A nanobody against an archaeal Sm-domain protein, followed mutant by mutant

The most distinctive residue of this site is a tryptophan, the only one in the target, lying on a strand close to the end of the chain. Around it are small and greasy strand residues, and beside it the chain finishes in two acidic residues. A binder here has to deal with an aromatic surface, a nonpolar strand and a patch of negative charge, all close together. The target is an Sm domain-containing protein from an unclassified member of the Theionarchaea, and the binder is a nanobody, a single antibody domain that reaches its target mainly through three loops, CDR1, CDR2 and CDR3.

Target sequence: MSRLTIAKLQEYTEHHISVLVEGGEVFTGKLKEFDDNVLVLDDIVDSRGNKGKELLVSFSNVLWVVLED

Starting nanobody: QVQLVESGGGLVQAGGSLRLSCAASGSISSINIMGWYRQAPGKERELVAAIQTKSGSAYYADSVKGRFTISRDNAKNTVYLQMNSLKPEDTAVYYCAALSHRERWFYWGQGTQVTVSS

A model of the two together, with the target as the first chain:
Amino acid sequence: MSRLTIAKLQEYTEHHISVLVEGGEVFTGKLKEFDDNVLVLDDIVDSRGNKGKELLVSFSNVLWVVLED
Amino acid sequence: QVQLVESGGGLVQAGGSLRLSCAASGSISSINIMGWYRQAPGKERELVAAIQTKSGSAYYADSVKGRFTISRDNAKNTVYLQMNSLKPEDTAVYYCAALSHRERWFYWGQGTQVTVSS
């Protein structure tokens, strides 16, 4: 993971973001932490309105990330 | 509260084109993503295309890449789906959706029917 990508993700820590994963689901949640291999989100909501506490997702399964306020 | 109103659906022959529109109103400043889902009878709803409202960056499902284009008119708060080279497999109800990170909520339109005849 590049230094530019790391810096951008660090800027959005504790912000709500969205991830589209393989299989077609979109999750919105708060970016809690990440490393070279995974993102950790909490306060998760999916497109059907189902709520969850925490989502660990491998970058290899992420198709699209939206980093906005 | 966000309201989404779709238009542009209809009956078209295979190989033809349609342009769907989705006008957003209400508390739209919080919307981060707008997009289109579709649902054919007996199937699960699937994401077709999505666009980030600020950057304009777009995502397309593999089944529509090269044929469909999503775009946004910022002045009108309207998202379009240009659908070219339509196939009978594209027949579905198309739903506009919007996602707010701040509200942690997905907003949905009423849907518009697209029917592609062979």

Residues are numbered sequentially along each chain, not by an antibody scheme. The structures and the outcomes alike are a prediction model's reading of the interface; nothing here was measured in a laboratory.

The tryptophan is the target's Trp64. In the starting model, the nanobody's Ala50, Gln52 and Tyr59, all in CDR2, pack against it. CDR1 supplies Asn32, which hydrogen-bonds to target Glu68, and Ile33, which packs on Trp64 and Val66. CDR3 lies along other strands: His101 covers His16, Ile17, Ser18 and Val66, while Phe106 sits on Val26, Asp46 and Ser47. This nanobody is the first reference. Each mutant is compared with the current reference and replaces it only if it is predicted to be better.

The first mutant combines Lys54→Arg in CDR2 with Phe106→Tyr in CDR3. Lys54 packs on target Glu68, and Phe106 rests on Val26, Asp46 and Ser47. Predicted binding is weaker, so the starting nanobody remains the reference. The model does not settle on a reliable placement for either new side chain, so the contacts offer no explanation. Both changes are conservative, one keeping the positive charge and the other the aromatic ring, and the result cannot be assigned to either.

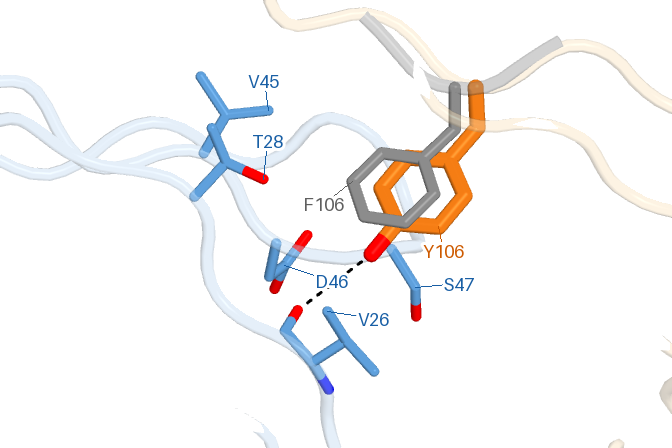
Close-up of Phe106→Tyr, with the old side chain in gray, the new one in orange and target residues Val26, Thr28, Val45, Asp46 and Ser47 in blue. In every panel, a dashed line is a polar contact in that particular model; the text goes by what most predictions agree on, which may be fewer bonds.

Next comes a single substitution in CDR2, Ala50→Tyr. Ala50 is a small residue packed directly on target Trp64. The change is predicted to be severely damaging, and the reference stands. No dependable pose emerges for Tyr50, but size is a plausible reason: a tyrosine is far bulkier than an alanine, and there may be no room for it against the tryptophan.

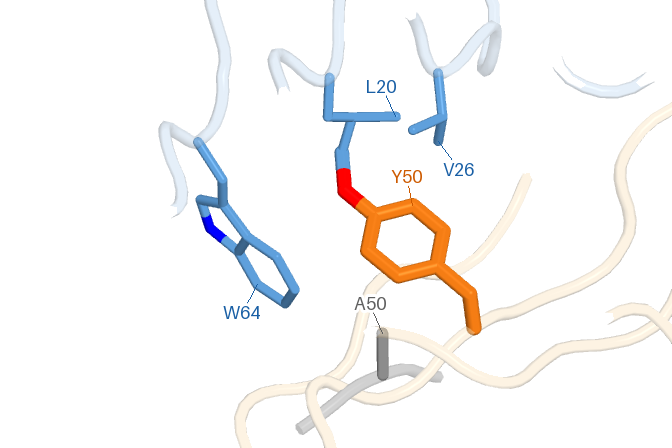
Close-up of Ala50→Tyr, with target residues Leu20, Val26 and Trp64.

Another mutant pairs Ala58→Tyr in CDR2 with His101→Arg in CDR3. Ala58 makes only slight contact with Trp64. His101 does much more: it packs on His16, Ile17, Ser18 and Val66, and its side chain hydrogen-bonds to the backbone of His16 and Ser18 and to the side chain of Ser18. The mutant comes out far behind in the prediction and is not carried forward. Neither new residue is placed with confidence. A charged arginine may be a poor replacement in a contact that includes Ile17 and Val66, but the larger residue at position 58 could be equally responsible.

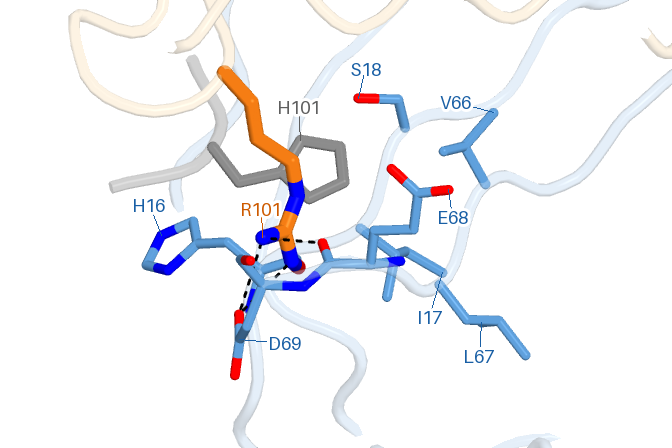
Close-up of His101→Arg, with target residues His16, Ile17, Ser18, Val66, Leu67, Glu68 and Asp69.

Arg104→Phe is tested alone. Arg104, in CDR3, packs on target His16 and hydrogen-bonds through its side chain to the backbone of Asp43, although it also lies near the like-charged Lys51. The modelled interaction gets much weaker, and the reference is unchanged. The position of Phe104 is uncertain, yet one loss follows from the chemistry: phenylalanine has no polar group with which to replace the arginine's hydrogen bond. That loss probably outweighs any relief from the nearby lysine.

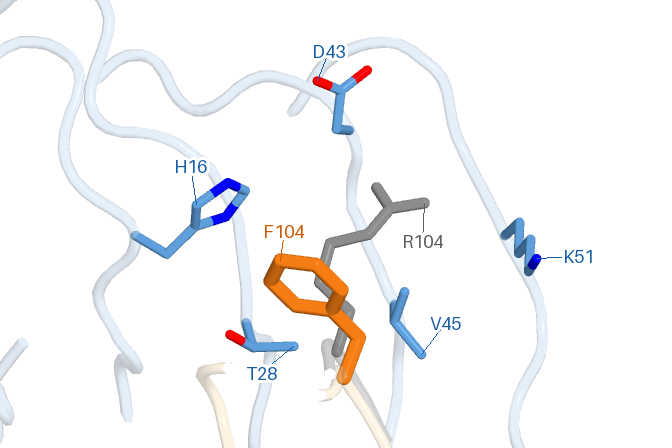
Close-up of Arg104→Phe, with target residues His16, Thr28, Asp43, Val45 and Lys51.

His101→Ile returns to the CDR3 position that packs on His16, Ile17, Ser18 and Val66 and hydrogen-bonds to His16 and Ser18. This time it is the only substitution. Predicted binding is far stronger, and the mutant becomes the reference. Ile101 keeps the packing on all four target residues but gives up the hydrogen bonds. Elsewhere, the nanobody's Leu47 shifts its packing from Leu20 to Gly24, and Asn32 no longer packs on Glu68. The likely reason is that a nonpolar side chain suits this largely nonpolar contact better than histidine does, even at the cost of those hydrogen bonds.

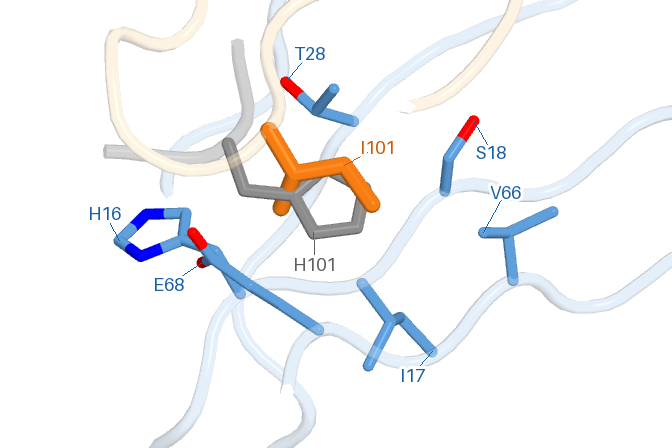
Close-up of His101→Ile, with target residues His16, Ile17, Ser18, Thr28, Val66 and Glu68.

Four substitutions then go in together: Lys54→Arg, Tyr59→Trp, Arg102→Lys and Phe106→Tyr. In the new reference, Lys54 forms a salt bridge with target Asp69, Tyr59 packs on Leu20, Leu63 and Trp64, Arg102 only brushes Glu68, and Phe106 covers Val26, Asp46 and Ser47. The combination is predicted to be strongly damaging, and the reference keeps Ile101 with no further change. Trp59 retains the old packing and adds Gly24, while Tyr106 keeps its neighbors and gains a side-chain hydrogen bond to the backbone of Val26. Arg54 and Lys102, however, have no lasting contact with the target. The missing salt bridge at position 54 may contribute, but with four changes at once the cause stays open.

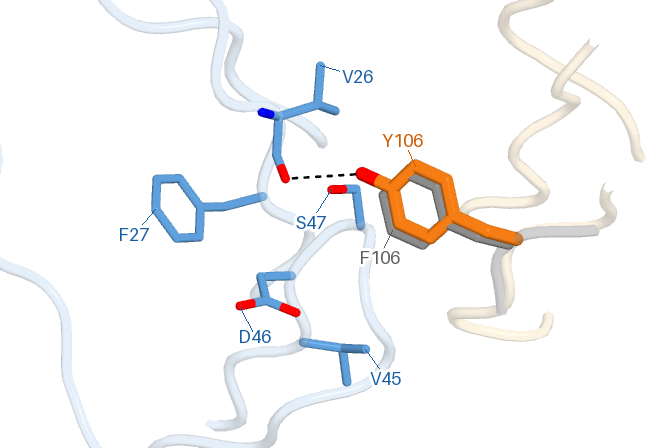
Close-up of Phe106→Tyr, with target residues Val26, Phe27, Val45, Asp46 and Ser47.

The following mutant carries Lys54→Arg, Ile101→Val and Glu103→Arg. Lys54 is salt-bridged to Asp69, Ile101 packs on His16, Ile17, Ser18 and Val66, and Glu103, in CDR3, has no steady partner on the target. This mutant comes out ahead in the prediction, and all three changes are carried forward. Arg54 preserves the salt bridge. Val101 keeps the nonpolar packing, extends it to Glu68, and adds a hydrogen bond from its own backbone to His16. Arg103 only grazes His16. Asn32 now packs on Val66 and hydrogen-bonds to Asp69, and Tyr37 packs on Ser47, while Leu47 leaves Gly24 and Leu99 leaves Thr28. The extra contacts probably help, though no single substitution can claim the gain.

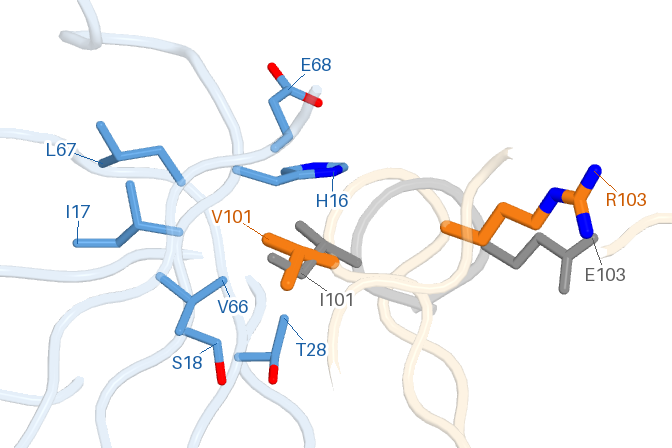
Close-up of Ile101→Val and Glu103→Arg, with target residues His16, Ile17, Ser18, Thr28, Val66, Leu67 and Glu68.

Ser30→Asn, Asn32→His, Arg54→Ala and Ser57→Tyr come as a set. Ser30 has no steady target contact. Asn32 packs on Val66 and hydrogen-bonds to Asp69, Arg54 holds its salt bridge with Asp69, and Ser57 lightly touches Trp64. Predicted binding is much weaker, and the reference is retained. None of the four new side chains has a trustworthy position. Replacing Arg54 with alanine does remove the positive charge facing Asp69, which is a reasonable suspect but not an isolated one.

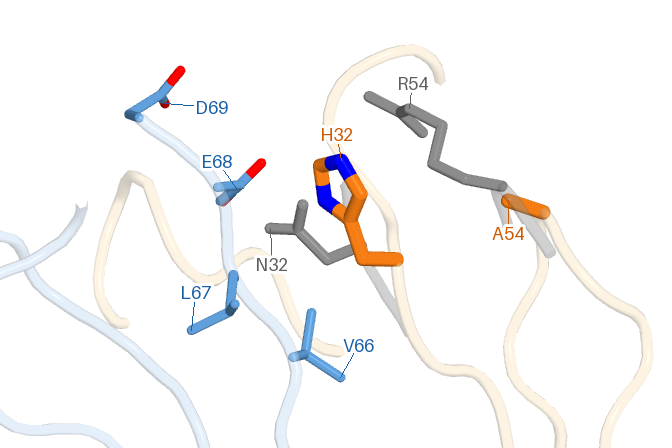
Close-up of Asn32→His and Arg54→Ala, with target residues Val66, Leu67, Glu68 and Asp69.

Ser57→Asn follows by itself, at the CDR2 position that lightly touches Trp64. The substitution is predicted to be tolerated, with essentially no change in binding, so the reference stays as it is. Asn57 makes the same slight contact as the serine, which fits a position that seems to contribute little.

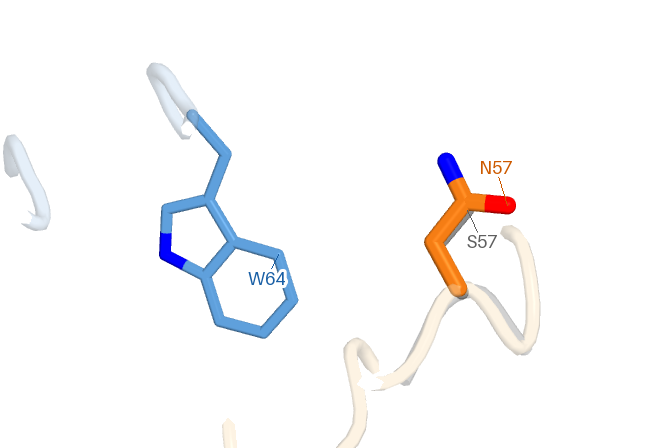
Close-up of Ser57→Asn, with target residue Trp64.

Arg102→Ser is also a single change. In the reference, the backbone of Arg102 hydrogen-bonds to target His16. The mutant falls behind in the prediction, and Arg102 stays. Ser102 makes the same backbone hydrogen bond, but the neighboring one, from the backbone of Val101 to His16, disappears. That loss may account for the weaker result, although the model does not show why the serine should cause it.

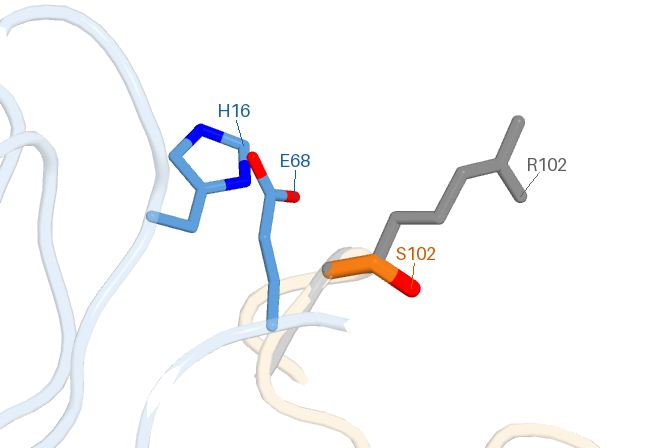
Close-up of Arg102→Ser, with target residues His16 and Glu68.

In the next mutant, Ala58→Thr in CDR2 is joined by Leu99→Ile in CDR3. Ala58 makes marginal contact with Trp64, and Leu99 has equally light contact with Ser18, Val26 and Thr28. The pair is predicted to be advantageous, and both substitutions enter the reference. Thr58 still only grazes Trp64, and Ile99 lightly touches Val26 and Thr28. The clearer gains are elsewhere: Leu47 packs on Leu20 and Gly24, and Phe106 adds Val45. This extra nonpolar packing may explain the improvement, but the two substitutions cannot be separated.

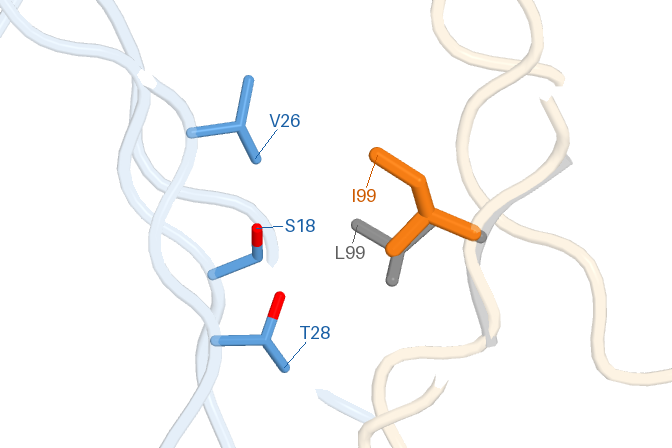
Close-up of Leu99→Ile, with target residues Ser18, Val26 and Thr28.

Trp105→Ile and Phe106→Tyr, neighbors in CDR3, are then changed together. Trp105 has only passing contact with Val45 and Lys51, while Phe106 packs on Val26, Val45, Asp46 and Ser47. The prediction places this mutant level with the reference, which is therefore kept. Ile105 has no steady contact. Tyr106 keeps the packing of the phenylalanine, adds Thr28, and hydrogen-bonds through its side chain to the backbone of Val26 and Val45 and to the side chain of Thr28. Arg104, meanwhile, stops packing on Val45. The tyrosine's polar gains may be offset by losses around it.

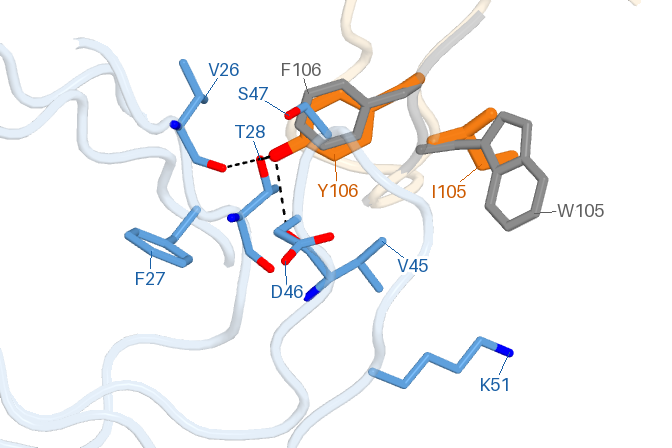
Close-up of Trp105→Ile and Phe106→Tyr, with target residues Val26, Phe27, Thr28, Val45, Asp46, Ser47 and Lys51.

The same two changes return alongside Ser57→Asn and Ser100→Asp. Ser57 and Ser100 make only light contacts, with Trp64 and Thr28 respectively; Trp105 and Phe106 have the contacts just described. The modelled interaction gets stronger, and all four substitutions are carried forward. Tyr106 now hydrogen-bonds to the backbone of Val26, Thr28 and Val45 and to the side chain of Thr28, while packing on all three and on Asp46 and Ser47. Arg102 gains packing on Glu68. Against this, Leu47 loses Leu20, and Val101 loses Val66 and its backbone hydrogen bond to His16. Asn57 still barely reaches Trp64, and neither Asp100 nor Ile105 has a steady target contact. Since Trp105→Ile with Phe106→Tyr was neutral, the advantage seems to need Asp100, Asn57 or both, but the contacts do not show how.

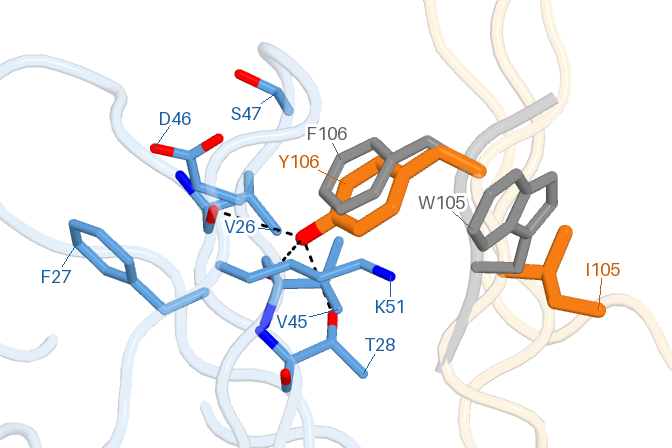
Close-up of Trp105→Ile and Phe106→Tyr, with target residues Val26, Phe27, Thr28, Val45, Asp46, Ser47 and Lys51.

Against this reference, one mutant combines Ser29→His, Ile51→Glu, Tyr59→Phe and Tyr106→Asp. Ser29 lightly touches Asp69, Ile51 lightly touches Trp64, Tyr59 packs on Leu20, Leu63 and Trp64, and Tyr106 has its broad packing and hydrogen bonds. The combination is predicted to be highly damaging and is set aside. Phe59 preserves the packing of Tyr59, and Glu51 still touches Trp64, but His29 has no steady contact. Asp106 retains only a faint contact with Asp46 and Ser47. Losing the aromatic ring and placing a negative charge near Asp46 is the likeliest problem, though the other changes may add to it.

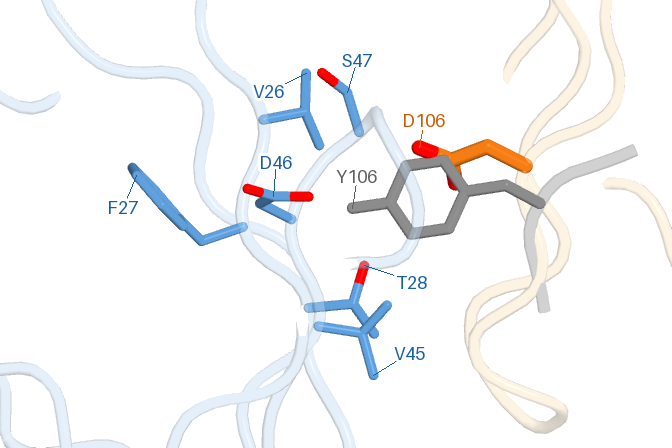
Close-up of Tyr106→Asp, with target residues Val26, Phe27, Thr28, Val45, Asp46 and Ser47.

Ile99→Thr and Arg104→Leu form another CDR3 pair. Ile99 has slight contact with Val26 and Thr28; Arg104 packs on His16, Thr28 and Gly29 and hydrogen-bonds through its side chain to the backbone of Asp43. Predicted binding is far weaker, and the reference holds. Thr99 remains a light contact. Leu104 still packs on His16 and Thr28 but loses Gly29 and the hydrogen bond, which a leucine side chain cannot make. Asn32 also exchanges its hydrogen bond to Asp69 for one to Ser18, and Arg102 no longer packs on Glu68. The lost polar contact at position 104 is a likely contributor, in keeping with the earlier phenylalanine mutant.

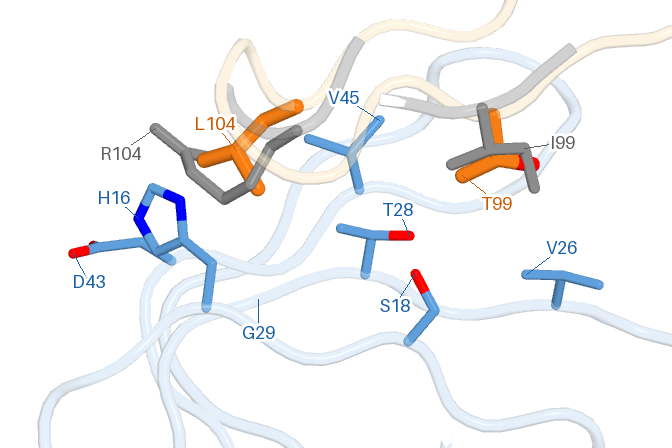
Close-up of Ile99→Thr and Arg104→Leu, with target residues His16, Ser18, Val26, Thr28, Gly29, Asp43 and Val45.

Ile33→Phe, Ala50→Gly, Arg54→Gly and Tyr106→Ser are introduced together. Ile33 packs on Val66, Ala50 on Trp64, Arg54 is salt-bridged to Asp69, and Tyr106 has its packing and hydrogen bonds around Val26, Thr28 and Val45. The mutant comes out far behind in the prediction and does not replace the reference. No new side chain is placed reliably. Glycine cannot supply the charge lost at position 54, and serine cannot supply the ring lost at position 106, so either could matter, but the set does not separate them.

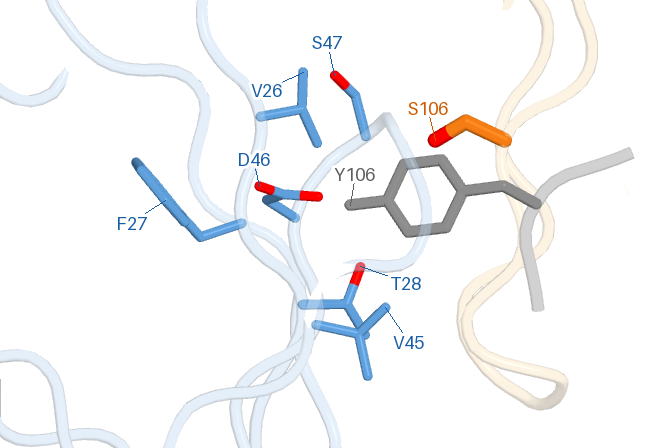
Close-up of Tyr106→Ser, with target residues Val26, Phe27, Thr28, Val45, Asp46 and Ser47.

The overall best is therefore the mutant that brought in Asn57, Asp100, Ile105 and Tyr106 on top of the earlier gains. Its predicted binding is far stronger than that of the starting nanobody, and its interface is modelled with confidence.

Final nanobody: QVQLVESGGGLVQAGGSLRLSCAASGSISSINIMGWYRQAPGKERELVAAIQTRSGNTYYADSVKGRFTISRDNAKNTVYLQMNSLKPEDTAVYYCAAIDVRRRIYYWGQGTQVTVSS

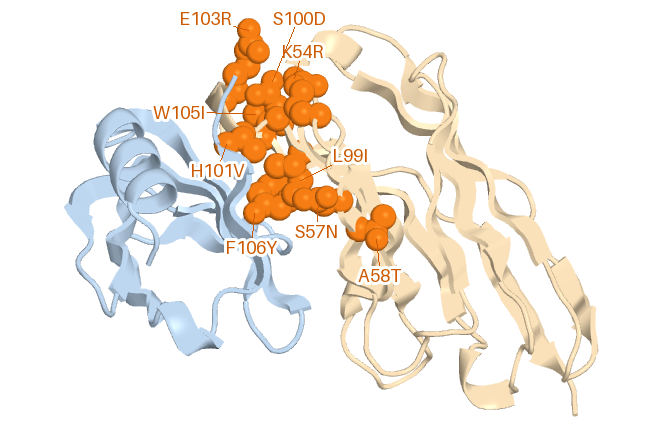
The whole final complex, with the target in pale blue, the binder in pale orange and the side chains that differ from the start as orange spheres.

For this target, the predictions favor a binder that matches each part of the site separately. Facing Trp64, they favor a small residue at position 50: alanine serves, and tyrosine alone is strongly unfavorable. Tyr59 provides aromatic packing beside it; its tryptophan and phenylalanine replacements kept that packing but appeared only in losing combinations, so they remain unresolved. Along His16, Ile17 and Ser18, position 101 favors a branched nonpolar side chain. Isoleucine alone clearly surpasses histidine, and valine works within an improved combination.

Near the acidic end of the target, position 54 suits a positive charge that can pair with Asp69. Lysine and arginine can both do so, although arginine also appeared in weaker combinations. Arg104 looks important for its hydrogen bond to the backbone of Asp43: phenylalanine alone is strongly unfavorable, and leucine fares badly in a pair. Arg102 is better kept than changed to serine. At position 106, an aromatic ring is the safer choice. Tyrosine can add hydrogen bonds around Val26, Thr28 and Val45, but its benefit depends on the accompanying changes, while aspartate and serine appeared only in combinations predicted to be much weaker. The things to avoid are bulk at position 50, loss of the polar group at position 104, and, with less certainty, loss of the positive charge at 54 or the ring at 106.